# Side-chain preferences at a nanobody–glutaredoxin interface

The starting design was a 123-residue nanobody that rested against a glutaredoxin family protein from Bacillota mainly through CDR3, with CDR1 and CDR2 covering an adjacent helix. All structures and binding changes described here were computed, and none was checked by experiment. Residues are numbered sequentially along each chain, without an antibody numbering scheme.

Target sequence: MVQLKKVVVYSADYCGFCTKTKEWLTKQKVPFTVLDVTKPEIQDEFIKYNVQGIPLTLITDEKTGQTEQVIGYNLEKLAAALF

Starting design: EVQLVESGGGLVQPGGSLRLSCAASGFTFSSYTMGWFRQAPGQEREFVALISSDGGITDYSDSARGRFTISRDNAKNTVYLQMNSLKPEDTGVYFCAAADAGIYPSNHFSGYWGQGTQVTVSS

The predicted pose of the binder on its target:
Amino acid sequence: MVQLKKVVVYSADYCGFCTKTKEWLTKQKVPFTVLDVTKPEIQDEFIKYNVQGIPLTLITDEKTGQTEQVIGYNLEKLAAALF
Amino acid sequence: EVQLVESGGGLVQPGGSLRLSCAASGFTFSSYTMGWFRQAPGQEREFVALISSDGGITDYSDSARGRFTISRDNAKNTVYLQMNSLKPEDTGVYFCAAADAGIYPSNHFSGYWGQGTQVTVSS
């Protein structure tokens, strides 16, 4: 059973791994927000995570406030963080 | 030490072709996403092409699609960019980039970057 989770994906339209991540989340019926890193204000937020690149998926358990980061297209880690 | 060394740049007339190479060392090449970015004077580095670690996923910017082809040879630790139908707008320094499998290297973050090779398209 999916817990109350907030899912955010830092993404760009040219990014095939980002597209595959979003497609998988949609197939799993997991709602998510896309933050477009090509926009300057989003880029400024994104660089603070100091990761190699996109996609970056942030999964926050809204009851505990704990956030898990899944860096890159990694369905095993995404599933573990969500389910 | 990780090294990415680009080669194959040069001066070419519009409509011409170039093949860029990027020789990689210091990491397990077959575990890395490889990409090409370019930078014109006074502009930010922009994405050109990407190839997944096993070669199964390729991706291109709108300006590159249909004209450029990225490929890799994991036995030679080398990624290539075949550039056809070159235009003056393609002029810039072309950088090779590497990130872990499943990651698109960001033009604004640490990852492994080469020093670049100049491509000039001019009549």

In CDR3, Ile103 packed against target Gln52, Gly53 and Ile71, and Tyr104 against target Tyr14, Cys15, Phe17 and Ile54. Binder Gly102, Tyr104 and Ser106 formed backbone hydrogen bonds with target Tyr73, Ile54 and Gln52, respectively, while binder His108 and Phe109 reached the helix bearing target Ile47. Outside CDR3, binder Thr33, Leu50, Ser52 and Ile57 surrounded target Phe17, and binder Asp59 hydrogen-bonded to the backbone of target Gly16.

## CDR3 around target Gln52

In step 1, the binder with Ile103Tyr was predicted to underperform the starting design, which was retained. No reliable pose emerged, so the tyrosine's contacts were unknown. Its ring may have been too large for the isoleucine's place beside target Gln52, Gly53 and Ile71.

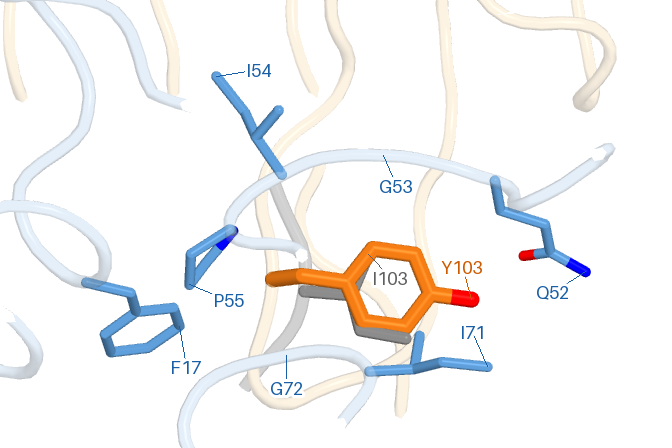
Ile103Tyr is shown with the old side chain gray, the new one orange and target residues, including Gln52, Gly53 and Ile71, blue. Only one of the repeated predictions is pictured each time, with dashes for its possible hydrogen bonds; the discussion ignores those that don't recur across predictions.

With Phe109Gly included in step 2, the binder was expected to outbind the starting design by a wide margin, and it became the best design so far. Phenylalanine had lain against target Phe46, Ile47, Asn50 and Gln52, whereas glycine only grazed Val51 and Gln52. However, binder Ser110 gained packing and a hydrogen bond at target Asn50, and binder Tyr104 bonded to the backbone of target Gly16. Removing the ring probably let the surrounding loop settle more favorably.

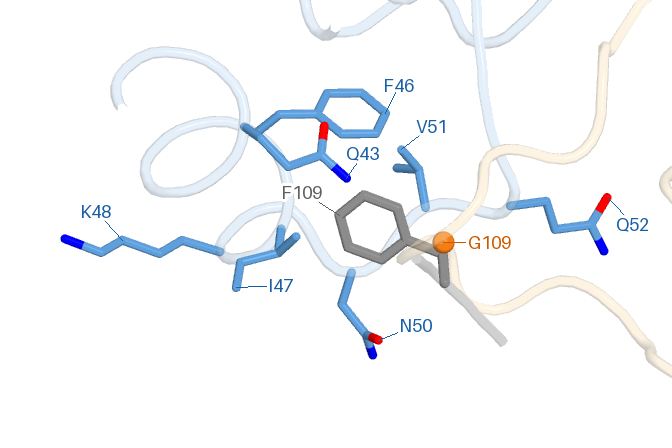
Phe109Gly is shown beside target Phe46, Ile47, Asn50 and Gln52.

In the Ser106Val variant of step 3, the modelled hold on the target was essentially unchanged, and the mutation was not kept. A backbone hydrogen bond with target Gln52 gave way to packing against target Phe46, Gly53 and Ile54, apparently an even exchange.

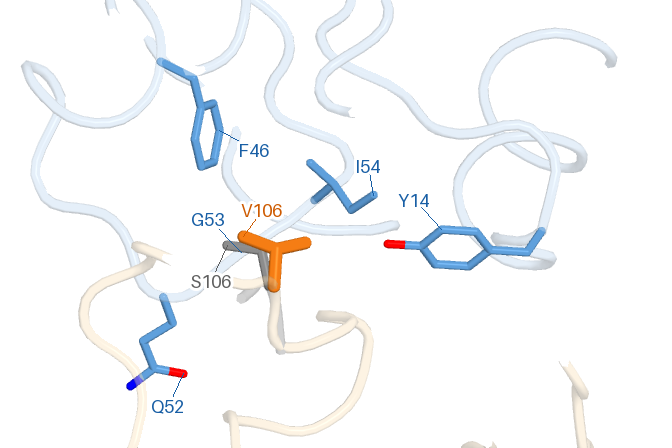
Ser106Val is shown near target Phe46, Gln52 and Ile54.

The computed outcome of Asp100Glu in step 4 was no appreciable change in engagement, so aspartate stayed. Both acids packed against target Gln52 and bonded to it through their backbone, an interaction that need not depend on side-chain length. Binder Tyr104 lost its packing on target Ile54 at no evident cost.

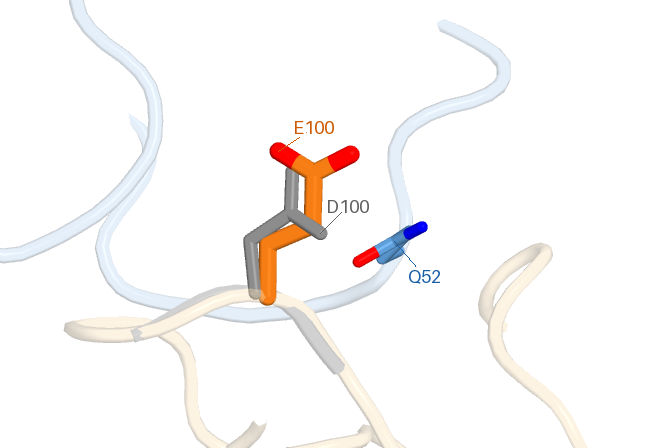
Asp100Glu is shown with target Gln52.

His108Met, in step 5, had weakened binding as its predicted consequence and was set aside. Histidine had contacted target Gln43 and Ile47, but methionine kept only Ile47, and binder Tyr104 again lost its packing on target Ile54. A flexible, nonpolar chain may have suited this partly polar helix surface less well.

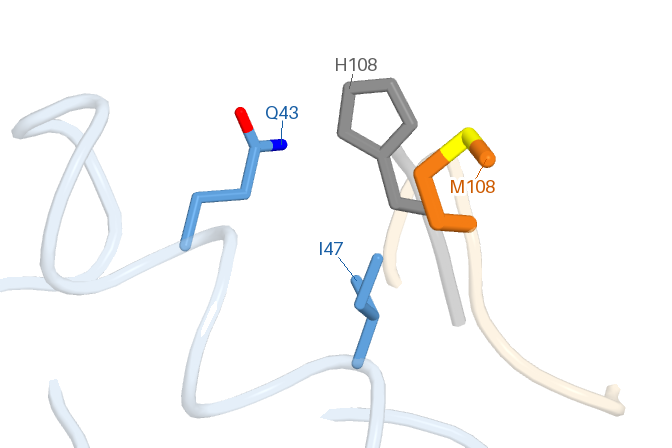
His108Met is shown with target Gln43 and Ile47.

## The patch around target Phe17

In step 6, Leu50Val/Ser52Met/Gly109Phe seemed to diminish predicted affinity greatly and was rejected. In the best design so far, binder Leu50 had no persistent contact, Ser52 only brushed target Phe17, and Gly109 lay lightly against the target. The variant could not be placed with confidence. Step 2 made the restored phenylalanine a likely contributor, although this combination could not apportion the loss.

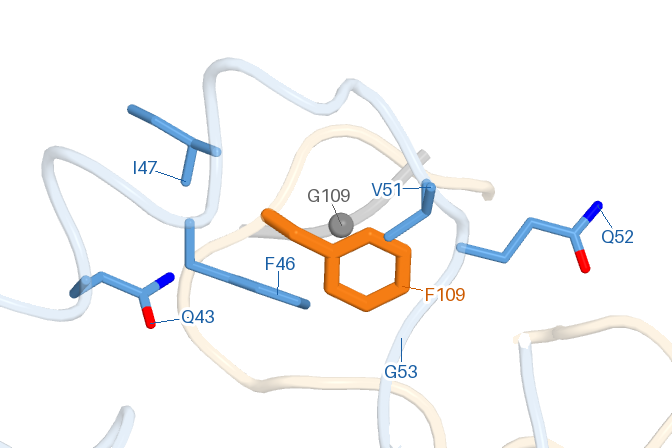
Gly109Phe is shown near target Phe46, Ile47, Val51 and Gln52.

The binder with Ser52Met alone, in step 7, was predicted to underperform the best design so far. Methionine turned the glancing contact with target Phe17 into packing, while binder Tyr104 lost its packing on target Ile54. That loss had been harmless in step 4, so the contacts did not clearly explain the decline.

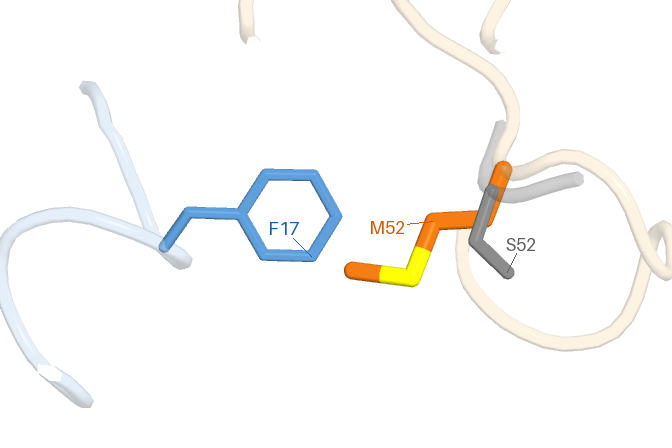
Ser52Met is shown with target Phe17.

With Thr33Asn included in step 8, the binder was expected to fall short of the best design so far. Both side chains merely skimmed target Phe17. The differences lay at target Gln52, which gained a hydrogen bond with binder Asp100 and lost one with binder Ser106, and at target Ile54, which lost packing with binder Tyr104. The effect may thus have been indirect, and threonine was retained.

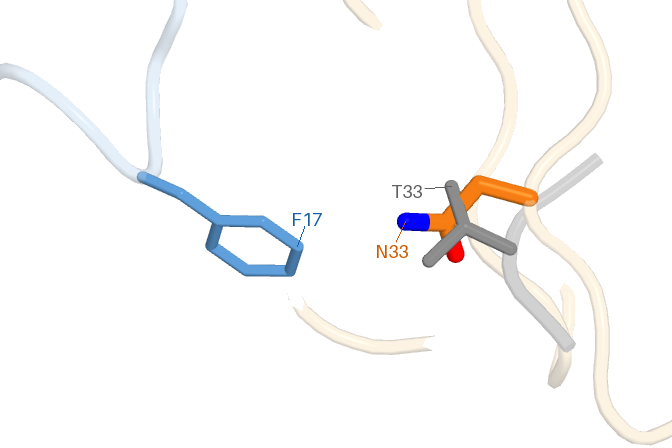
Thr33Asn is shown with target Phe17.

## The C-terminal side of CDR3

In the His108Gly variant of step 9, the computed hold on the target was about the same, and histidine was kept. Packing on target Gln43 and Ile47 dwindled to faint contact. The backbone hydrogen bond with target Gln52 passed from binder Ser106 to Gly111, and Ser106 now packed against target Ile54. This rearrangement may have compensated for the missing ring.

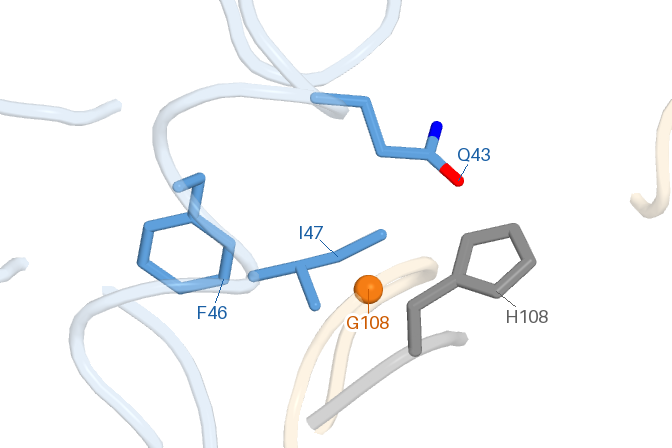
His108Gly is shown beside target Gln43, Phe46 and Ile47.

The predicted outcome of His108Thr in step 10 was a loss of engagement, so histidine again stayed. Threonine still packed against target Gln43 and Ile47, leaving the result unexplained by contacts. Since glycine was tolerated and methionine was not, compatibility with the loop's shape perhaps mattered more here than packing.

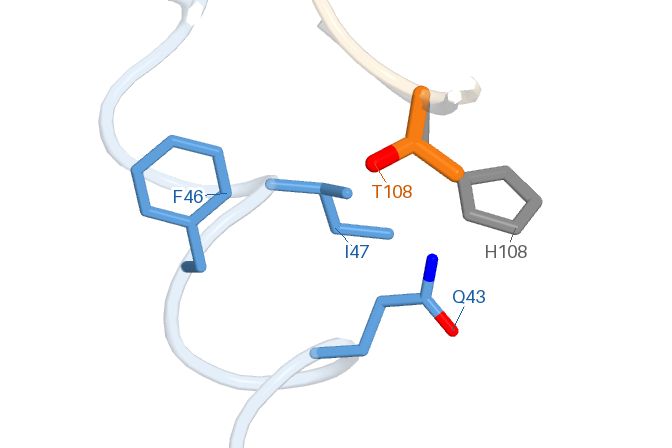
His108Thr is shown beside target Gln43, Phe46 and Ile47.

The consequence of Gly111Asn in step 11 was much weaker modelled binding, and the mutation was dropped. Asparagine pressed against target Gln52, which glycine had scarcely reached. Gln52 again gained a hydrogen bond with binder Asp100 and lost its backbone bond with binder Ser106. Losing the latter had been tolerated in steps 3 and 9, suggesting that the loop needed glycine's small size or conformational freedom.

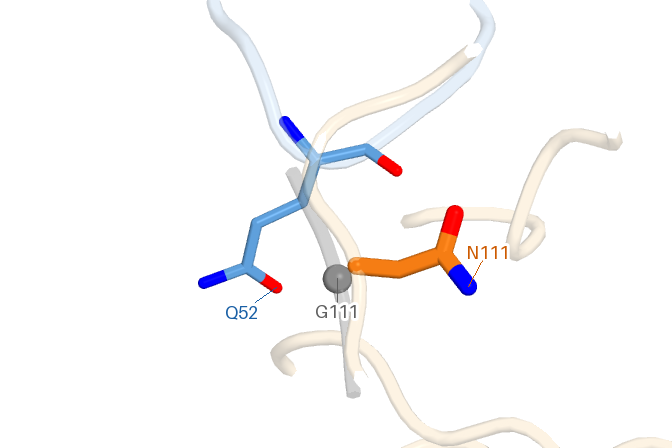
Gly111Asn is shown with target Gln52.

In step 12, Tyr104Asn/Gly109Ile/Tyr112Thr appeared to reduce computed affinity sharply and was discarded. No dependable pose was obtained. The mutations removed the ring lying against target Tyr14, Cys15, Phe17 and Ile54, returned bulk to binder position 109, and replaced a tyrosine that had grazed target Gln52. Their individual effects could not be separated.

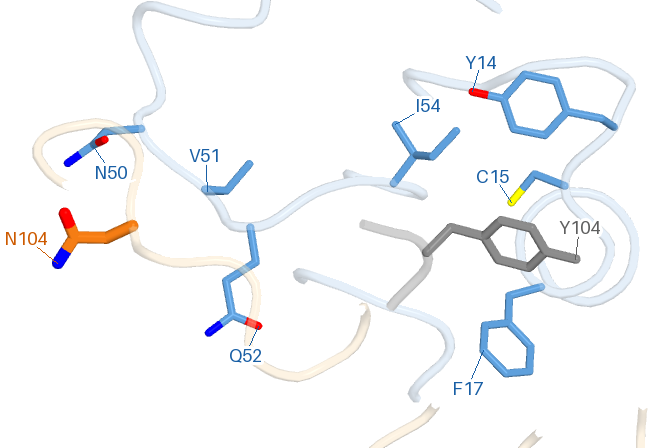
Tyr104Asn is shown near target Tyr14, Cys15, Phe17 and Ile54, with the variant laid onto the earlier design's pose.

The binder with Gly109Met, in step 13, was predicted to fall far below the best design so far. Methionine added packing against target Phe46, Ile47, Val51 and Gln52, and binder Asp100 gained a hydrogen bond to that glutamine, but binder His108 lost target Ile47. As with phenylalanine, bulk here seemed to win local contacts at the expense of the loop's overall fit.

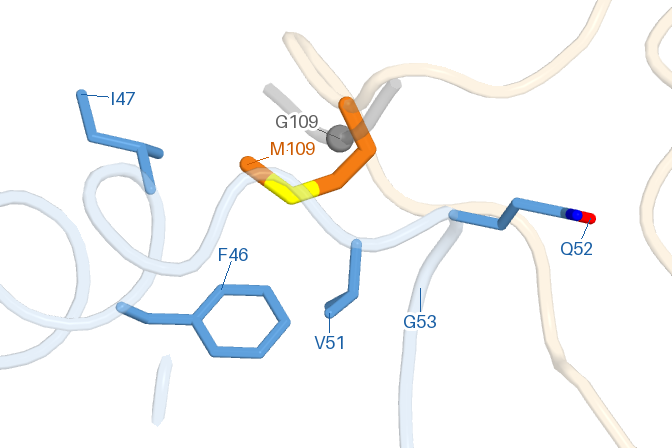
Gly109Met is shown beside target Phe46, Ile47, Val51 and Gln52.

## The center of CDR3 and the edge of CDR2

With Asp100Glu/Tyr104Phe/Ser106Leu included in step 14, the binder was expected to outbind the best design so far, and all three mutations were carried forward. Glu100 preserved the contacts with target Gln52. Phe104 kept target Tyr14, Cys15 and Ile54, but lost Phe17 and, lacking a hydroxyl, the hydrogen bond to Gly16. Leu106 packed against target Val37, Phe46 and Ile54, where serine had offered a backbone bond to Gln52. Binder Asp59 also gained packing on target Cys15, while binder Ser110 lost it on target Asn50. Leucine's reach into a hydrophobic patch was a plausible source of the gain, but neither it nor Phe104 was tested alone.

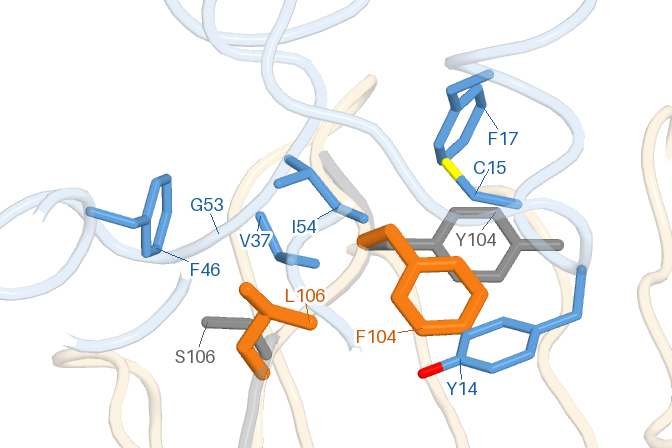
Tyr104Phe and Ser106Leu are shown among target Tyr14, Cys15, Val37, Phe46 and Ile54.

In the Asp59Glu variant of step 15, the predicted hold on the target was weaker, and aspartate was retained. Glutamate still bonded to the backbone of target Gly16 but no longer packed on Cys15. Binder Asn107 gained hydrogen bonds with target Val51 and Gln52, while binder Glu100 and His108 lost their packing. Accommodating the longer acid may have shifted the whole binder.

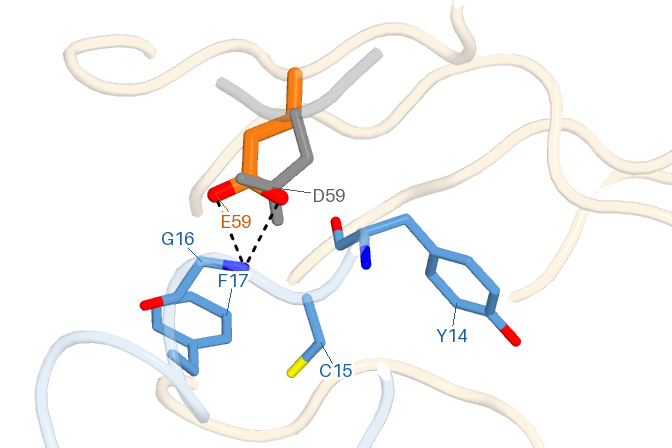
Asp59Glu is shown near target Tyr14, Cys15, Gly16 and Phe17.

The modelled outcome of Asn107Pro in step 16 was improved engagement, and this variant became the best design so far. Neither residue made lasting contact with the target, so contacts offered no explanation. Proline restricts backbone rotation and may have favored the bound shape of CDR3.

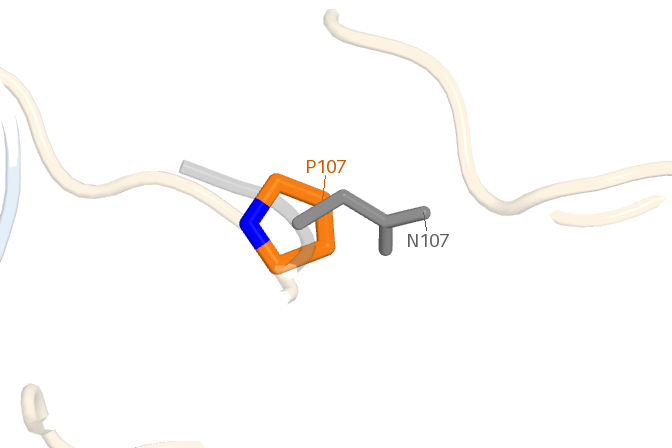
Asn107Pro is shown with no target residue close enough to be drawn.

Gly102Ile, in step 17, resulted in greatly weakened predicted binding and was not adopted. The backbone hydrogen bond with target Tyr73 survived, and isoleucine added packing against target Tyr73 and Asn74. With no contact lost, one possible cause was strain, since a β-branched residue disfavors many backbone angles open to glycine.

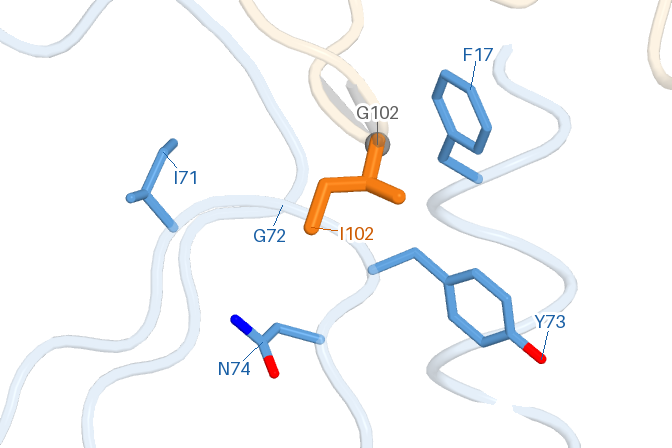
Gly102Ile is shown beside target Ile71, Gly72, Tyr73 and Asn74.

In step 18, Ile103Ser seemed to diminish computed affinity severely and was rejected. Serine kept target Gly53 but lost Gln52 and Ile71. Binder Asp59 and Phe104 also lost their packing on target Cys15, and Asp59 its hydrogen bond to target Gly16. The isoleucine thus appeared to be a hydrophobic anchor that helped position other parts of the interface.

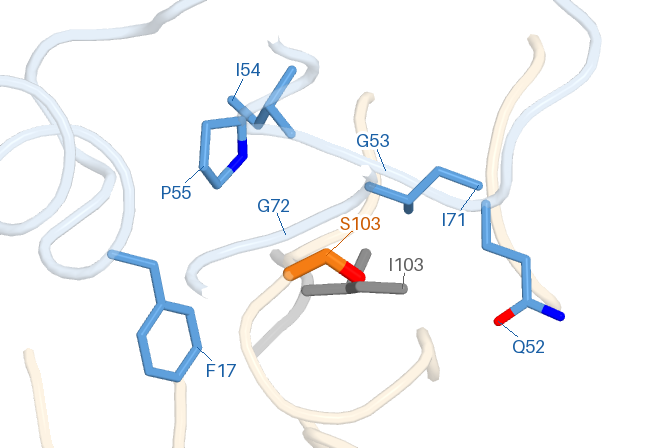
Ile103Ser is shown near target Gln52, Gly53 and Ile71.

## The interface as a whole

The best design overall was that of step 16, carrying Asp100Glu/Tyr104Phe/Ser106Leu/Asn107Pro/Phe109Gly. Its interface was modelled with confidence, and it was predicted to bind far better than the starting design.

Final design: EVQLVESGGGLVQPGGSLRLSCAASGFTFSSYTMGWFRQAPGQEREFVALISSDGGITDYSDSARGRFTISRDNAKNTVYLQMNSLKPEDTGVYFCAAAEAGIFPLPHGSGYWGQGTQVTVSS

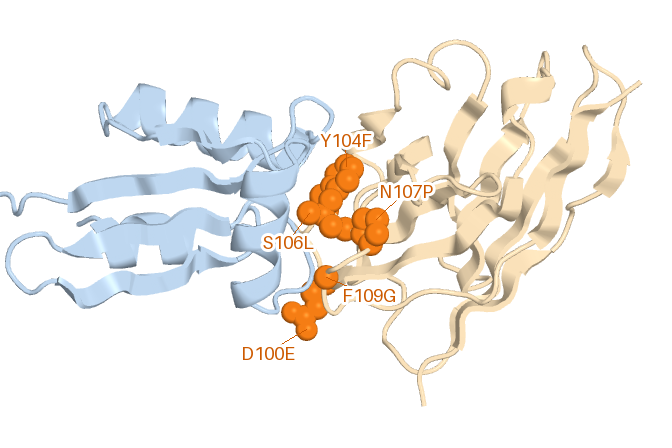
The final complex is shown with the target pale blue, the binder pale orange and the side chains that differ from the start as orange spheres.

The predictions favored a hydrophobic center in CDR3, with Ile103 against target Gln52, Gly53 and Ile71, an aromatic ring at 104 against target Tyr14, Cys15 and Ile54, and Leu106 against target Val37, Phe46 and Ile54. Phe104 and Leu106 were supported only in combination with each other and Glu100. Backbone hydrogen bonds tied this stretch to the target's loops. At the rim, binder Thr33, Ser52 and Ile57 covered target Phe17, and the shorter acid was preferred at binder position 59. Either acid served at 100, and histidine or glycine at 108.

The predictions also favored residues that probably shaped the binder's loop, namely glycine at 102, 109 and 111 and proline at 107. They argued against bulk at those glycines, serine or tyrosine at 103, methionine or threonine at 108, methionine at 52 and asparagine at 33. Added packing was an unreliable guide against this target, because several larger side chains touched more of it while lowering predicted affinity.